Designing a nanobody against a VapC toxin

An arginine projects from a helix of the VapC toxin of Synechococcus elongatus, part of a type II toxin-antitoxin system, offering a binder both a charged tip and a long, greasy stem. The site around it spans helices, loops and a short stretch of strand. Every structure and binding effect described here was computed, and nothing was measured.

Target sequence: MIQLLIDTHILVWYLQADHHLDAKTAELLEDTRYDLNVSIVSIWEMAIKSGLGKLSLTIEFKDLKDLLGRLSIAVLPVEFEDIHEYLNLPFFNDHRDPFDRMLIAQSMRRSLRIVSNDSSFDLYNVDRIWI

Starting nanobody: QVQLQESGGGLVQAGGSLRLSCAASGGTSRINAMGWFRQAPGKEREFVAASLKRKGNTYYADSVRGRFTISRDNAKNTVYLEMNSLKPEDTAVYYCAASQPPLGGLERPSEWEFWGQGTQVTVSS

Modelled complex:
């Protein structure tokens, strides 16, 4: 089973039925040949942005875990080995976001394909899918 | 626009079995939930069962649990309802429903975006 790691803003668009979610990406996320994963750091990023007023969630945050379960999206913990991979990531240009860097580290260490429209991920040895 | 077409309704004796089908067409790539509601004369539409797109995610109303089985063929965009041990109180118009995420309250008809025209199931005593 091919394992996907979903970028934070792609997850938000999916959970909220946001019109910005491209039809091809929606098809990818509904394709049962893939196992869907999200990092716990993406959940943390959502909480931070919501608390700062930079993200309006239509879903009560307390209900998010149950919703992810219904959508069969696994929540990946941060493990020490992920942090070790994170430490070894080079810095490129403007790519300094600690949340994105952890997603890259987890993608590399766990051999996950990352679903993201952010081409800056291509600076790293990750398998990025954007249809 | 997503369109839903039910089939398989009819008349059956109490204790009998019936299989309903619902095929989805038109823009179905974002559909996650497919399921069944029913409406008896003079009653509100009530939840029967739902199948989410990924295996192992099925839900049933308490009144049908153990007697009805929902299954899904994602390749055909079709959901099935196997109805066993039918009772006269199962008599209703059965409606197919479908929705994309979010999937808040599966038992509430207002959470479902697309509906079929319904198929009559009549269980005689």
């Amino acid at each position: 089973m091919i394992q996907l790691l979903i970028d934070t803003h792609i997850l938000v668009w999916y959970l909220q039925a946001d019109h910005h979610l491209d039809a091809k990406t929606a098809e990818l996320l509904e394709d049962t040949r893939y196992d869907l994963n999200v990092s716990i750091v993406s959940i943390w990023e959502m909480a931070i942005k919501s608390g700062l007023g930079k993200l309006s969630l239509t879903i009560e945050f307390k209900d998010l875990k149950d919703l992810l379960g219904r959508l069969s999206i696994a929540v990946l913990p941060v493990e020490f080995e992920d942090i070790h991979e994170y430490l070894n990531l080079p810095f490129f240009n403007d790519h300094r976001d600690p949340f994105d860097r952890m997603l890259i580290a987890q993608s590399m260490r766990r051999s996950l394909r990352i679903v993201s429209n952010d081409s800056s991920f291509d600076l790293y040895n990750v398998d990025r899918i954007w249809i | 626009q997503v369109q839903l077409q039910e089939s398989g309704g009819g008349l059956v004796q109490a204790g009998g079995s019936l299989r309903l089908s619902c095929a989805a067409s038109g823009g179905t790539s974002r559909i996650n939930a497919m399921g069944w509601f029913r409406q008896a004369p003079g009653k509100e539409r009530e939840f029967v069962a739902a199948s989410l797109k990924r295996k192992g995610n099925t839900y049933y109303a308490d009144s049908v649990r153990g007697r009805f089985t929902i299954s899904r063929d994602n390749a055909k965009n079709t959901v099935y309802l196997e109805m066993n041990s039918l009772k006269p109180e199962d008599t209703a118009v059965y409606y197919c429903a479908a929705s994309q995420p979010p999937l808040g309250g599966l038992e509430r008809p207002s959470e479902w975006e697309f509906w079929g025209q319904g198929t009559q199931v009549t269980v005689s005593s």

Residues are numbered sequentially along each chain, without an antibody scheme. At the start, the target's Arg70 lay against the binder's Leu52 and Tyr59 and was hydrogen bonded to the backbone of CDR3. The binder's Asn32 and Lys53 met the target's Glu30. Each variant was built from, and compared with, the best design up to that point, called the working design. All changes were in the binder.

G56L was expected to hurt binding. Gly56, in CDR2, had no lasting contact with the target, and the leucine variant could not be placed reliably. Contacts do not explain this, though the loop may need a backbone shape that glycine adopts easily.

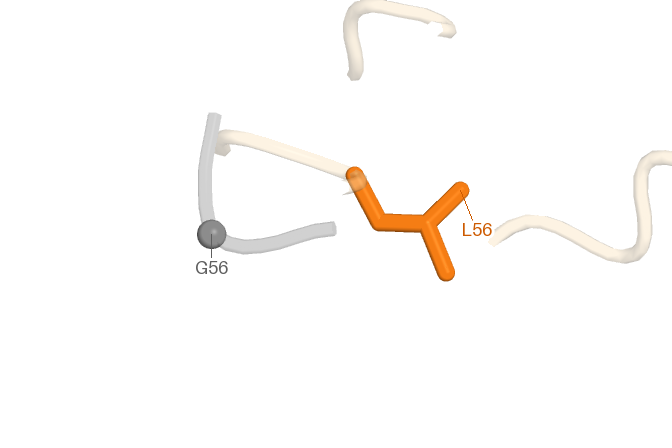
G56L laid onto the earlier pose, with no target residue close enough to draw; in close-ups the old side chain is gray, the new one orange and target residues blue. These views use one predicted model apiece and draw its polar contacts as dashes; the text counts only contacts that most of the models share.

Y59L gave a poorer predicted binder. The CDR2 tyrosine had rested against the target's Arg70, and with leucine the binding position became uncertain. A flat aromatic ring probably suited the arginine better than a branched side chain in this design.

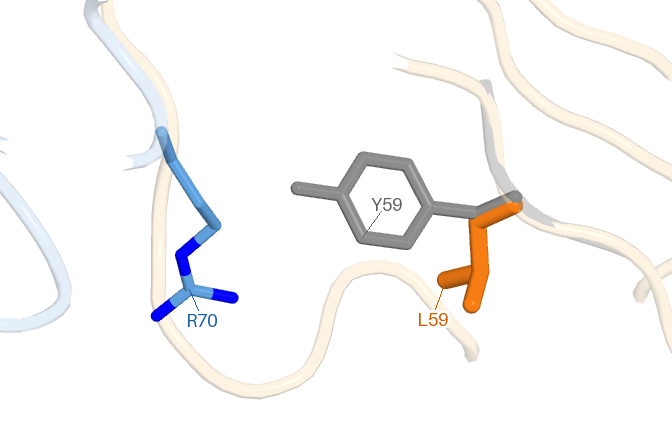
Y59L laid onto the earlier pose, with the target's Arg70.

Q100G was expected to reduce affinity. Gln100, in CDR3, only grazed the target's Ala17, yet the glycine variant had no dependable binding mode. So light a contact hardly accounts for that, and glycine may instead have loosened the loop.

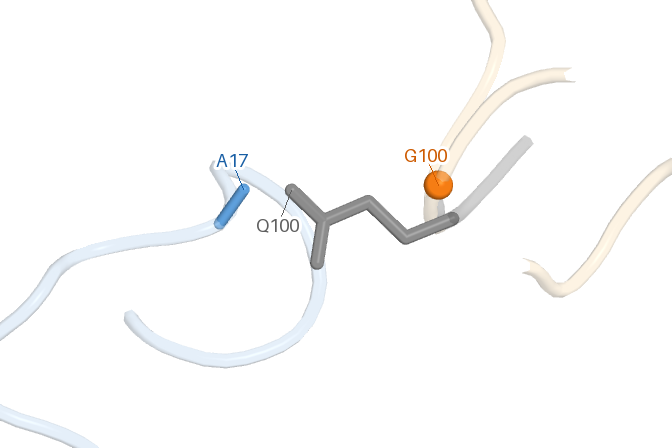
Q100G, with the target's Ala17.

S29G/L52N/L103V was expected to enhance affinity, and it became the working design. Position 29, in CDR1, had no stable contact before or after. Leu52 had leaned on the target's Arg70, whereas Asn52 only brushed Arg70 and Leu71. Position 103 lost its backbone hydrogen bond to Arg70, the valine just skimming Leu67 and Arg70.

The gains appeared elsewhere. The binder's Arg30 formed a salt bridge with the target's Glu30, and Tyr59 hydrogen bonded to the backbone of Arg70, although the binder's Glu111 also came near the target's like-charged Asp63. The loops may have settled into a better fit, but no single change can be credited.

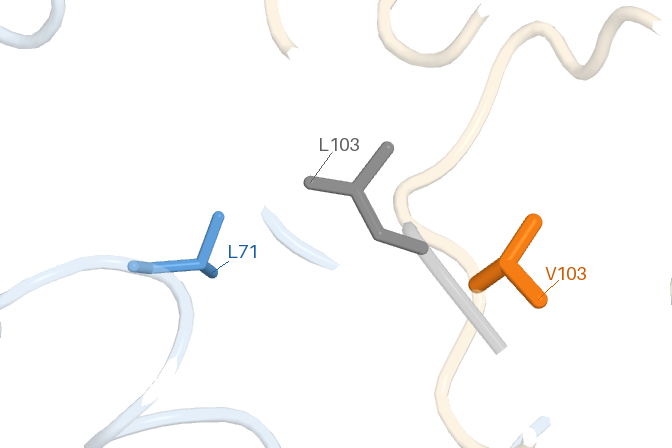
L103V, with the target's Leu71.

R30L/N57Y/G104D was expected to be a much weaker binder, and its position on the target was unresolved. Arg30 had covered the target's Ala26 and paired with Glu30, which leucine cannot do. Asn57 had hydrogen bonded to the target's Ser72 and Arg70 backbone, and the backbone of Gly104 to Arg70. Any of the three changes could have been responsible.

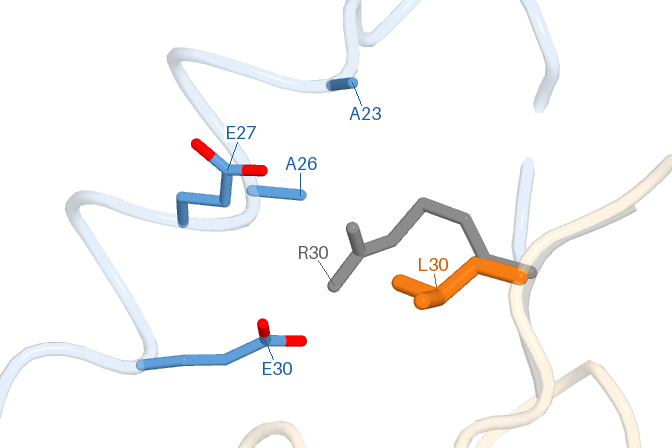
R30L laid onto the earlier pose, with the target's Ala23, Ala26, Glu27 and Glu30.

R54H/Y59R/L106F was expected to hurt badly, and it yielded no trustworthy complex. Arg54, in CDR2, had stretched across the target's Glu30, Thr32 and Leu36 to hydrogen bond with the backbone of Tyr34, a long reach for histidine. Tyr59 and Leu106 had both touched the target's Arg70, where a new arginine risked charge repulsion. These effects could not be separated.

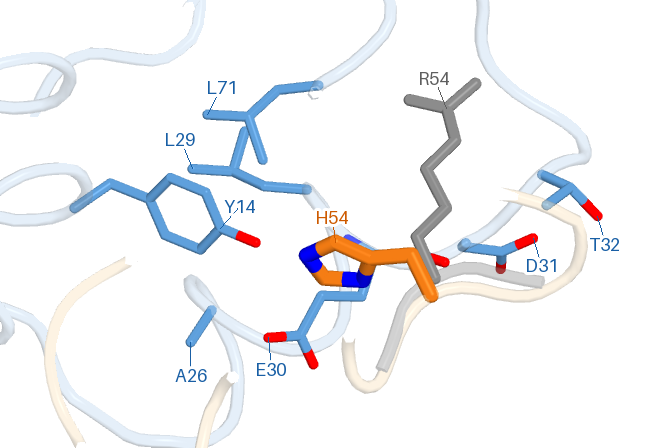
R54H laid onto the earlier pose, with target residues including Leu29, Glu30, Asp31 and Thr32.

R54S alone made a far poorer predicted binder, again without a settled placement. Losing this arginine was therefore costly by itself. Serine, like histidine, is much shorter, and presumably could neither cover the same target surface nor reach the backbone of Tyr34.

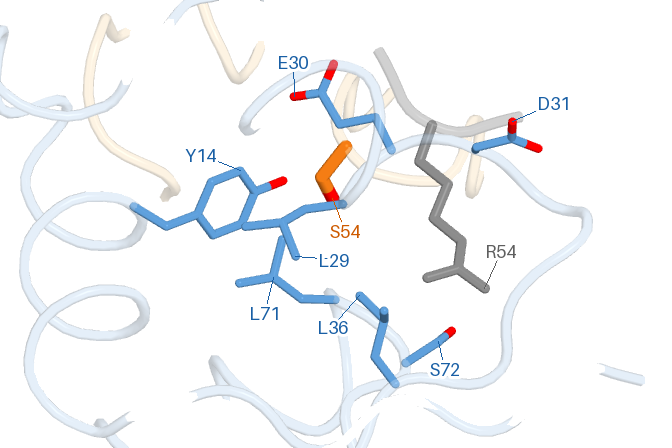
R54S, with target residues including Leu29, Glu30, Asp31 and Leu36.

R30T was expected to reduce affinity, and it left the binding mode in doubt. Threonine is short and neutral, so it could replace neither the salt bridge to the target's Glu30 nor, probably, the contact with Ala26. This suggests that Arg30 contributed in its own right.

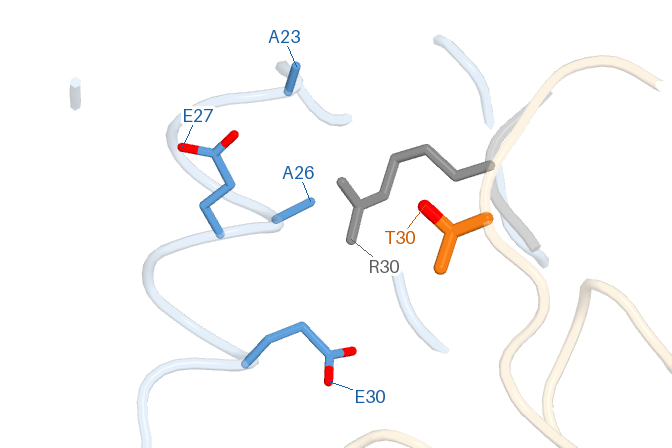
R30T, with the target's Ala23, Ala26, Glu27 and Glu30.

W112Y was expected to help and was carried forward. Neither aromatic residue at this CDR3 position held a contact with the target, so any effect was probably indirect. The binder's Glu111 no longer sat near the target's Asp63, which may have relieved repulsion. Tyr59 also lost its contacts with the target's Arg70, so these were apparently dispensable in the new design.

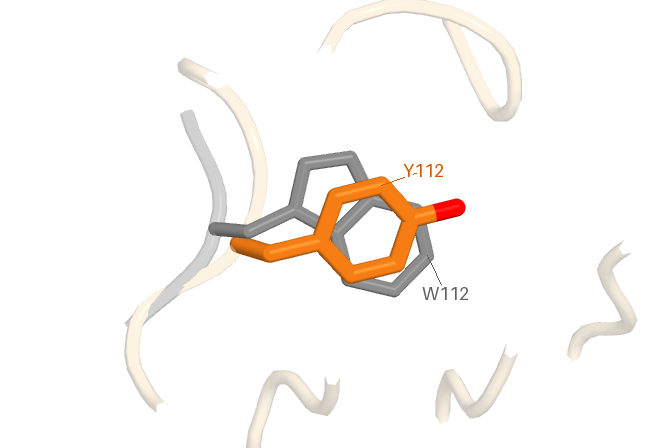
W112Y, with no target residue close enough to draw.

P102L/V103I/G104A produced a poorer predicted binder. Pro102 had nestled against the target's Leu15 and Leu71, and leucine kept both while adding Tyr14 and a backbone hydrogen bond to Leu15. Ile103 only grazed the target's Leu67, while Ala104 rested on it and kept the backbone bond to Arg70.

Elsewhere, Arg54 gained the target's Leu71 but lost its bond to Tyr34, Asn32 lost its bond to Tyr14, and Pro101 moved from Ala17 to Thr58. Extra contact in CDR3 seems to have come at the price of hydrogen bonds in the other loops.

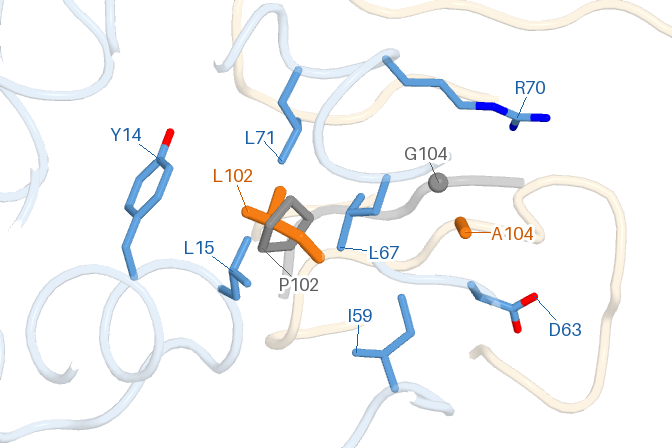
P102L and G104A, with target residues including Tyr14, Leu15, Leu67, Arg70 and Leu71.

R30Y/N57Q/P101H was expected to lower affinity sharply, and no clear placement emerged. Tyrosine removed the charge that Arg30 had offered the target's Glu30. Glutamine lengthened Asn57, which had fitted against the target's Leu71 and bonded to the Arg70 backbone. Histidine replaced the rigid Pro101 beside the target's Gln16 and Ala17. The lost salt bridge is only one possible cause.

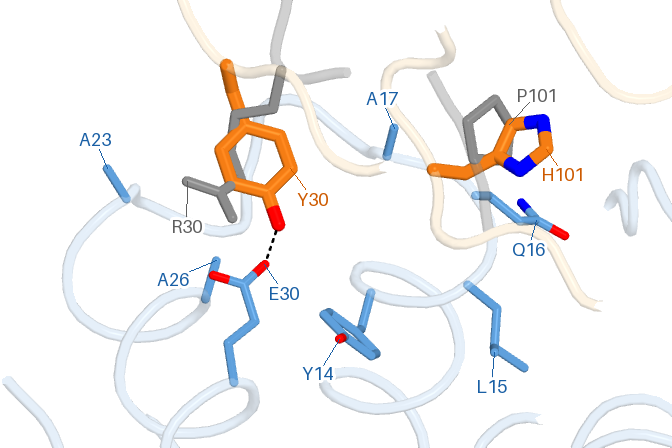
R30Y and P101H, with target residues including Gln16, Ala17, Ala26 and Glu30.

N52S was expected to be a weaker binder. Asn52 had by now settled against the target's Leu71, which the shorter serine scarcely reached, and Leu106 lost contact with the target's Arg70. Serine probably left this part of the interface underfilled.

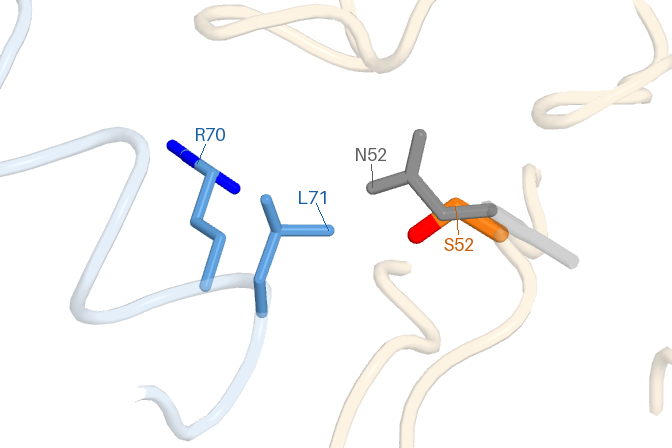
N52S, with the target's Arg70 and Leu71.

G29I/P102L/L106D was a much poorer predicted binder and could not be positioned with confidence. Gly29 had lain lightly against the target's His19, Pro102 against Leu15 and Leu71, and Leu106 against Arg70. Aspartate might seem a natural partner for that arginine, but nothing here showed such a pairing. Both variants containing P102L lost ground, although neither isolated it.

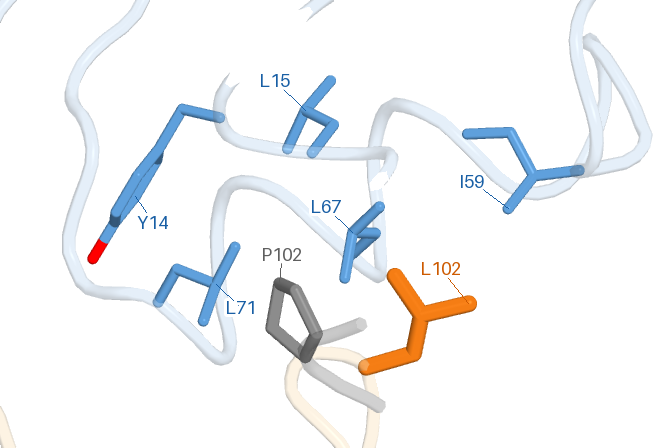
P102L, with the target's Tyr14, Leu15, Ile59, Leu67 and Leu71.

Q100Y was expected to hurt severely, and the modelled complex became unreliable. The glutamine's faint contact with the target's Ala17 again explains little. Since both glycine and tyrosine fared worse, Gln100 may support the shape of CDR3 in a way that neither could.

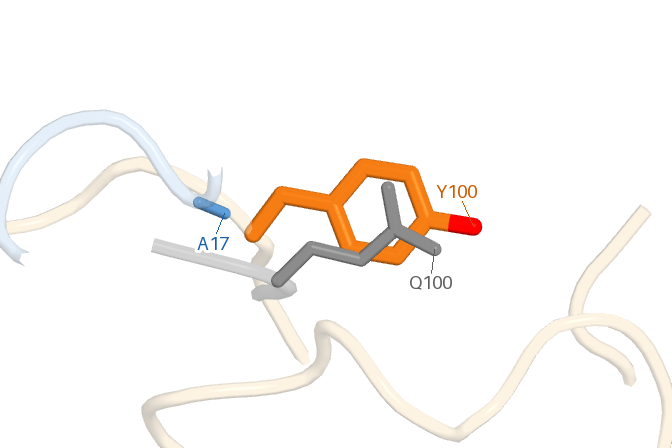
Q100Y laid onto the earlier pose, with the target's Ala17.

G105Y was expected to be a stronger binder and became the working design. Gly105, in CDR3, had made no persistent contact, whereas tyrosine lay against the target's Arg70 and hydrogen bonded to Asp66. Those residues are one helical turn apart, so a ring tipped with a hydroxyl can plausibly serve both.

The surroundings adjusted too. Arg54 gained contact with the target's Thr32 and Pro102 with Tyr14, and Asn57 bonded to Ser72. Asn52 left the target's Leu71, while Gly104 and Leu106 gave up their bond and close contact, respectively, with Arg70. The tyrosine apparently more than made up for these losses.

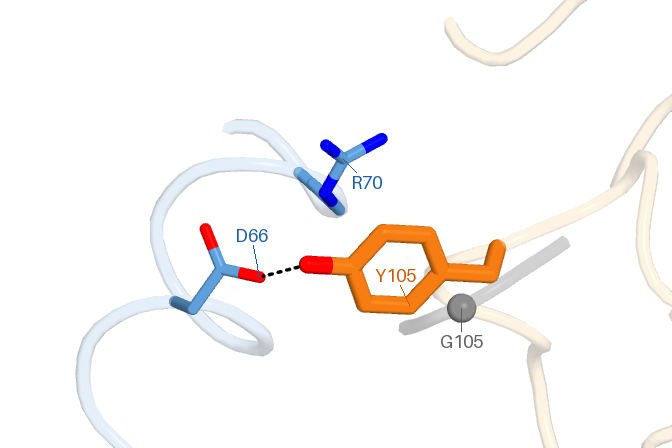
G105Y, with the target's Asp66 and Arg70.

K55H/G104R/Y105D was expected to reduce affinity greatly. Lys55, in CDR2, had brushed the target's Thr32, and histidine met Ser72 instead. Gly104 had been only lightly engaged, whereas Arg104 formed salt bridges with the target's Asp63 and Asp66, touched Ile59 and Leu67, and bonded through its backbone to Arg70. Asp105, however, kept none of the tyrosine's contacts.

Asn52 and Arg54 gained contacts with the target's Leu71, but Arg54 lost Asp31 and Thr32, and Asn32 lost its bond to Glu30. The new salt bridges seem not to have repaid what was given up.

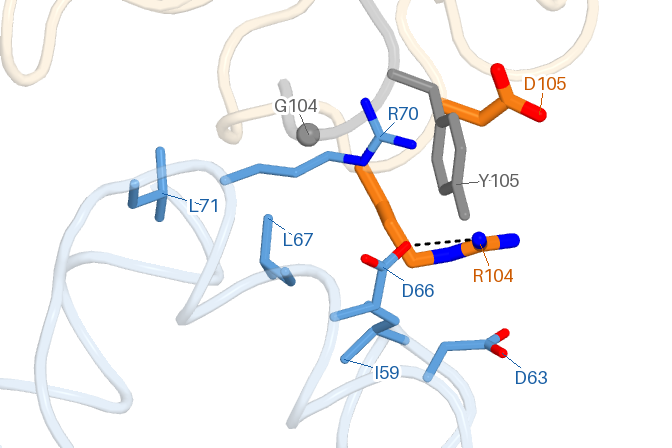
G104R and Y105D, with target residues including Asp63, Asp66, Leu67 and Arg70.

G104Y gave a far weaker predicted binder with no well-defined placement. Glycine had sat close to the target's Leu67, Arg70 and Leu71, where a ring may not fit or may distort the loop. The earlier variants with aspartate, alanine and arginine here agree with that reading, though each carried other changes.

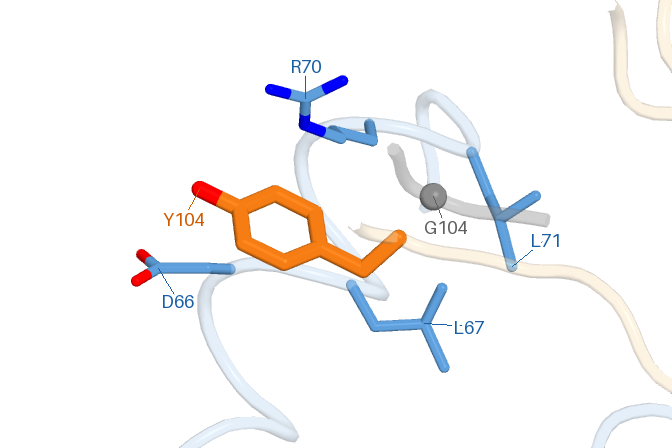
G104Y, with the target's Asp66, Leu67, Arg70 and Leu71.

K53H was expected to hurt considerably. Histidine still touched the target's Glu30, as the CDR2 lysine had, but Arg30 lost contact with the target's Ala23 and Asn32 its bond to Tyr14. Those losses seem modest for so large an effect. Lysine's positive charge may also matter beside the glutamate, since histidine is mostly neutral.

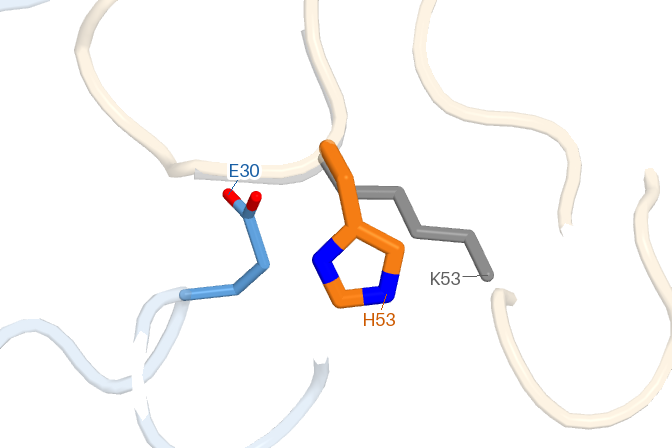
K53H, with the target's Glu30.

The best design overall carried S29G/L52N/L103V/G105Y/W112Y. It was a far better predicted binder than the starting nanobody, and its interface was modelled with confidence.

Final nanobody: QVQLQESGGGLVQAGGSLRLSCAASGGTGRINAMGWFRQAPGKEREFVAASNKRKGNTYYADSVRGRFTISRDNAKNTVYLEMNSLKPEDTAVYYCAASQPPVGYLERPSEYEFWGQGTQVTVSS

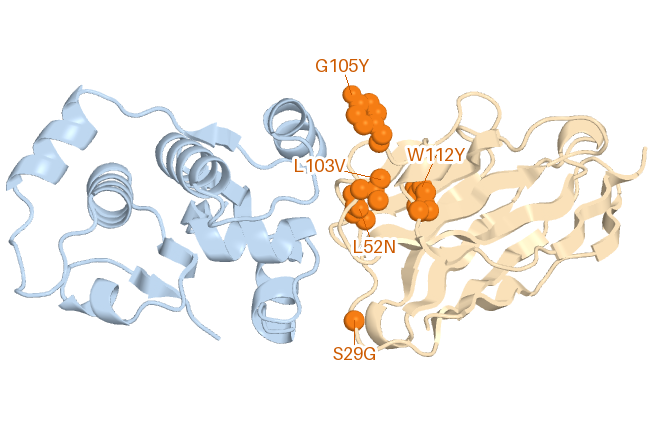
The final complex, with the target pale blue, the binder pale orange and side chains that differ from the start as orange spheres.

The predictions favor a binder that holds two regions of this target. Around the target's Glu30, they favor long, positive side chains: Arg30 for the salt bridge, Lys53 alongside, and Arg54 reaching the backbone of Leu29, Asp31 and Tyr34. The binder's Asn32 adds hydrogen bonds to Glu30 and Tyr14. Around the target's Arg70, they favor tyrosine at 105, covering the arginine and bonding to Asp66, with the compact, polar Asn57 bonding to the Arg70 backbone and Ser72. The binder's Pro101 and Pro102 supply nonpolar contact with the target's Ala17, Tyr14 and Leu71, though neither they nor Asn57 were changed alone.

The predictions argue against short or neutral replacements at binder positions 30, 53 and 54, serine at 52, and bulk at 104. They also favor keeping Gly56 and Gln100 despite their scant contact, and avoiding new contacts that come at the expense of the hydrogen bonds made by Asn32 and Arg54.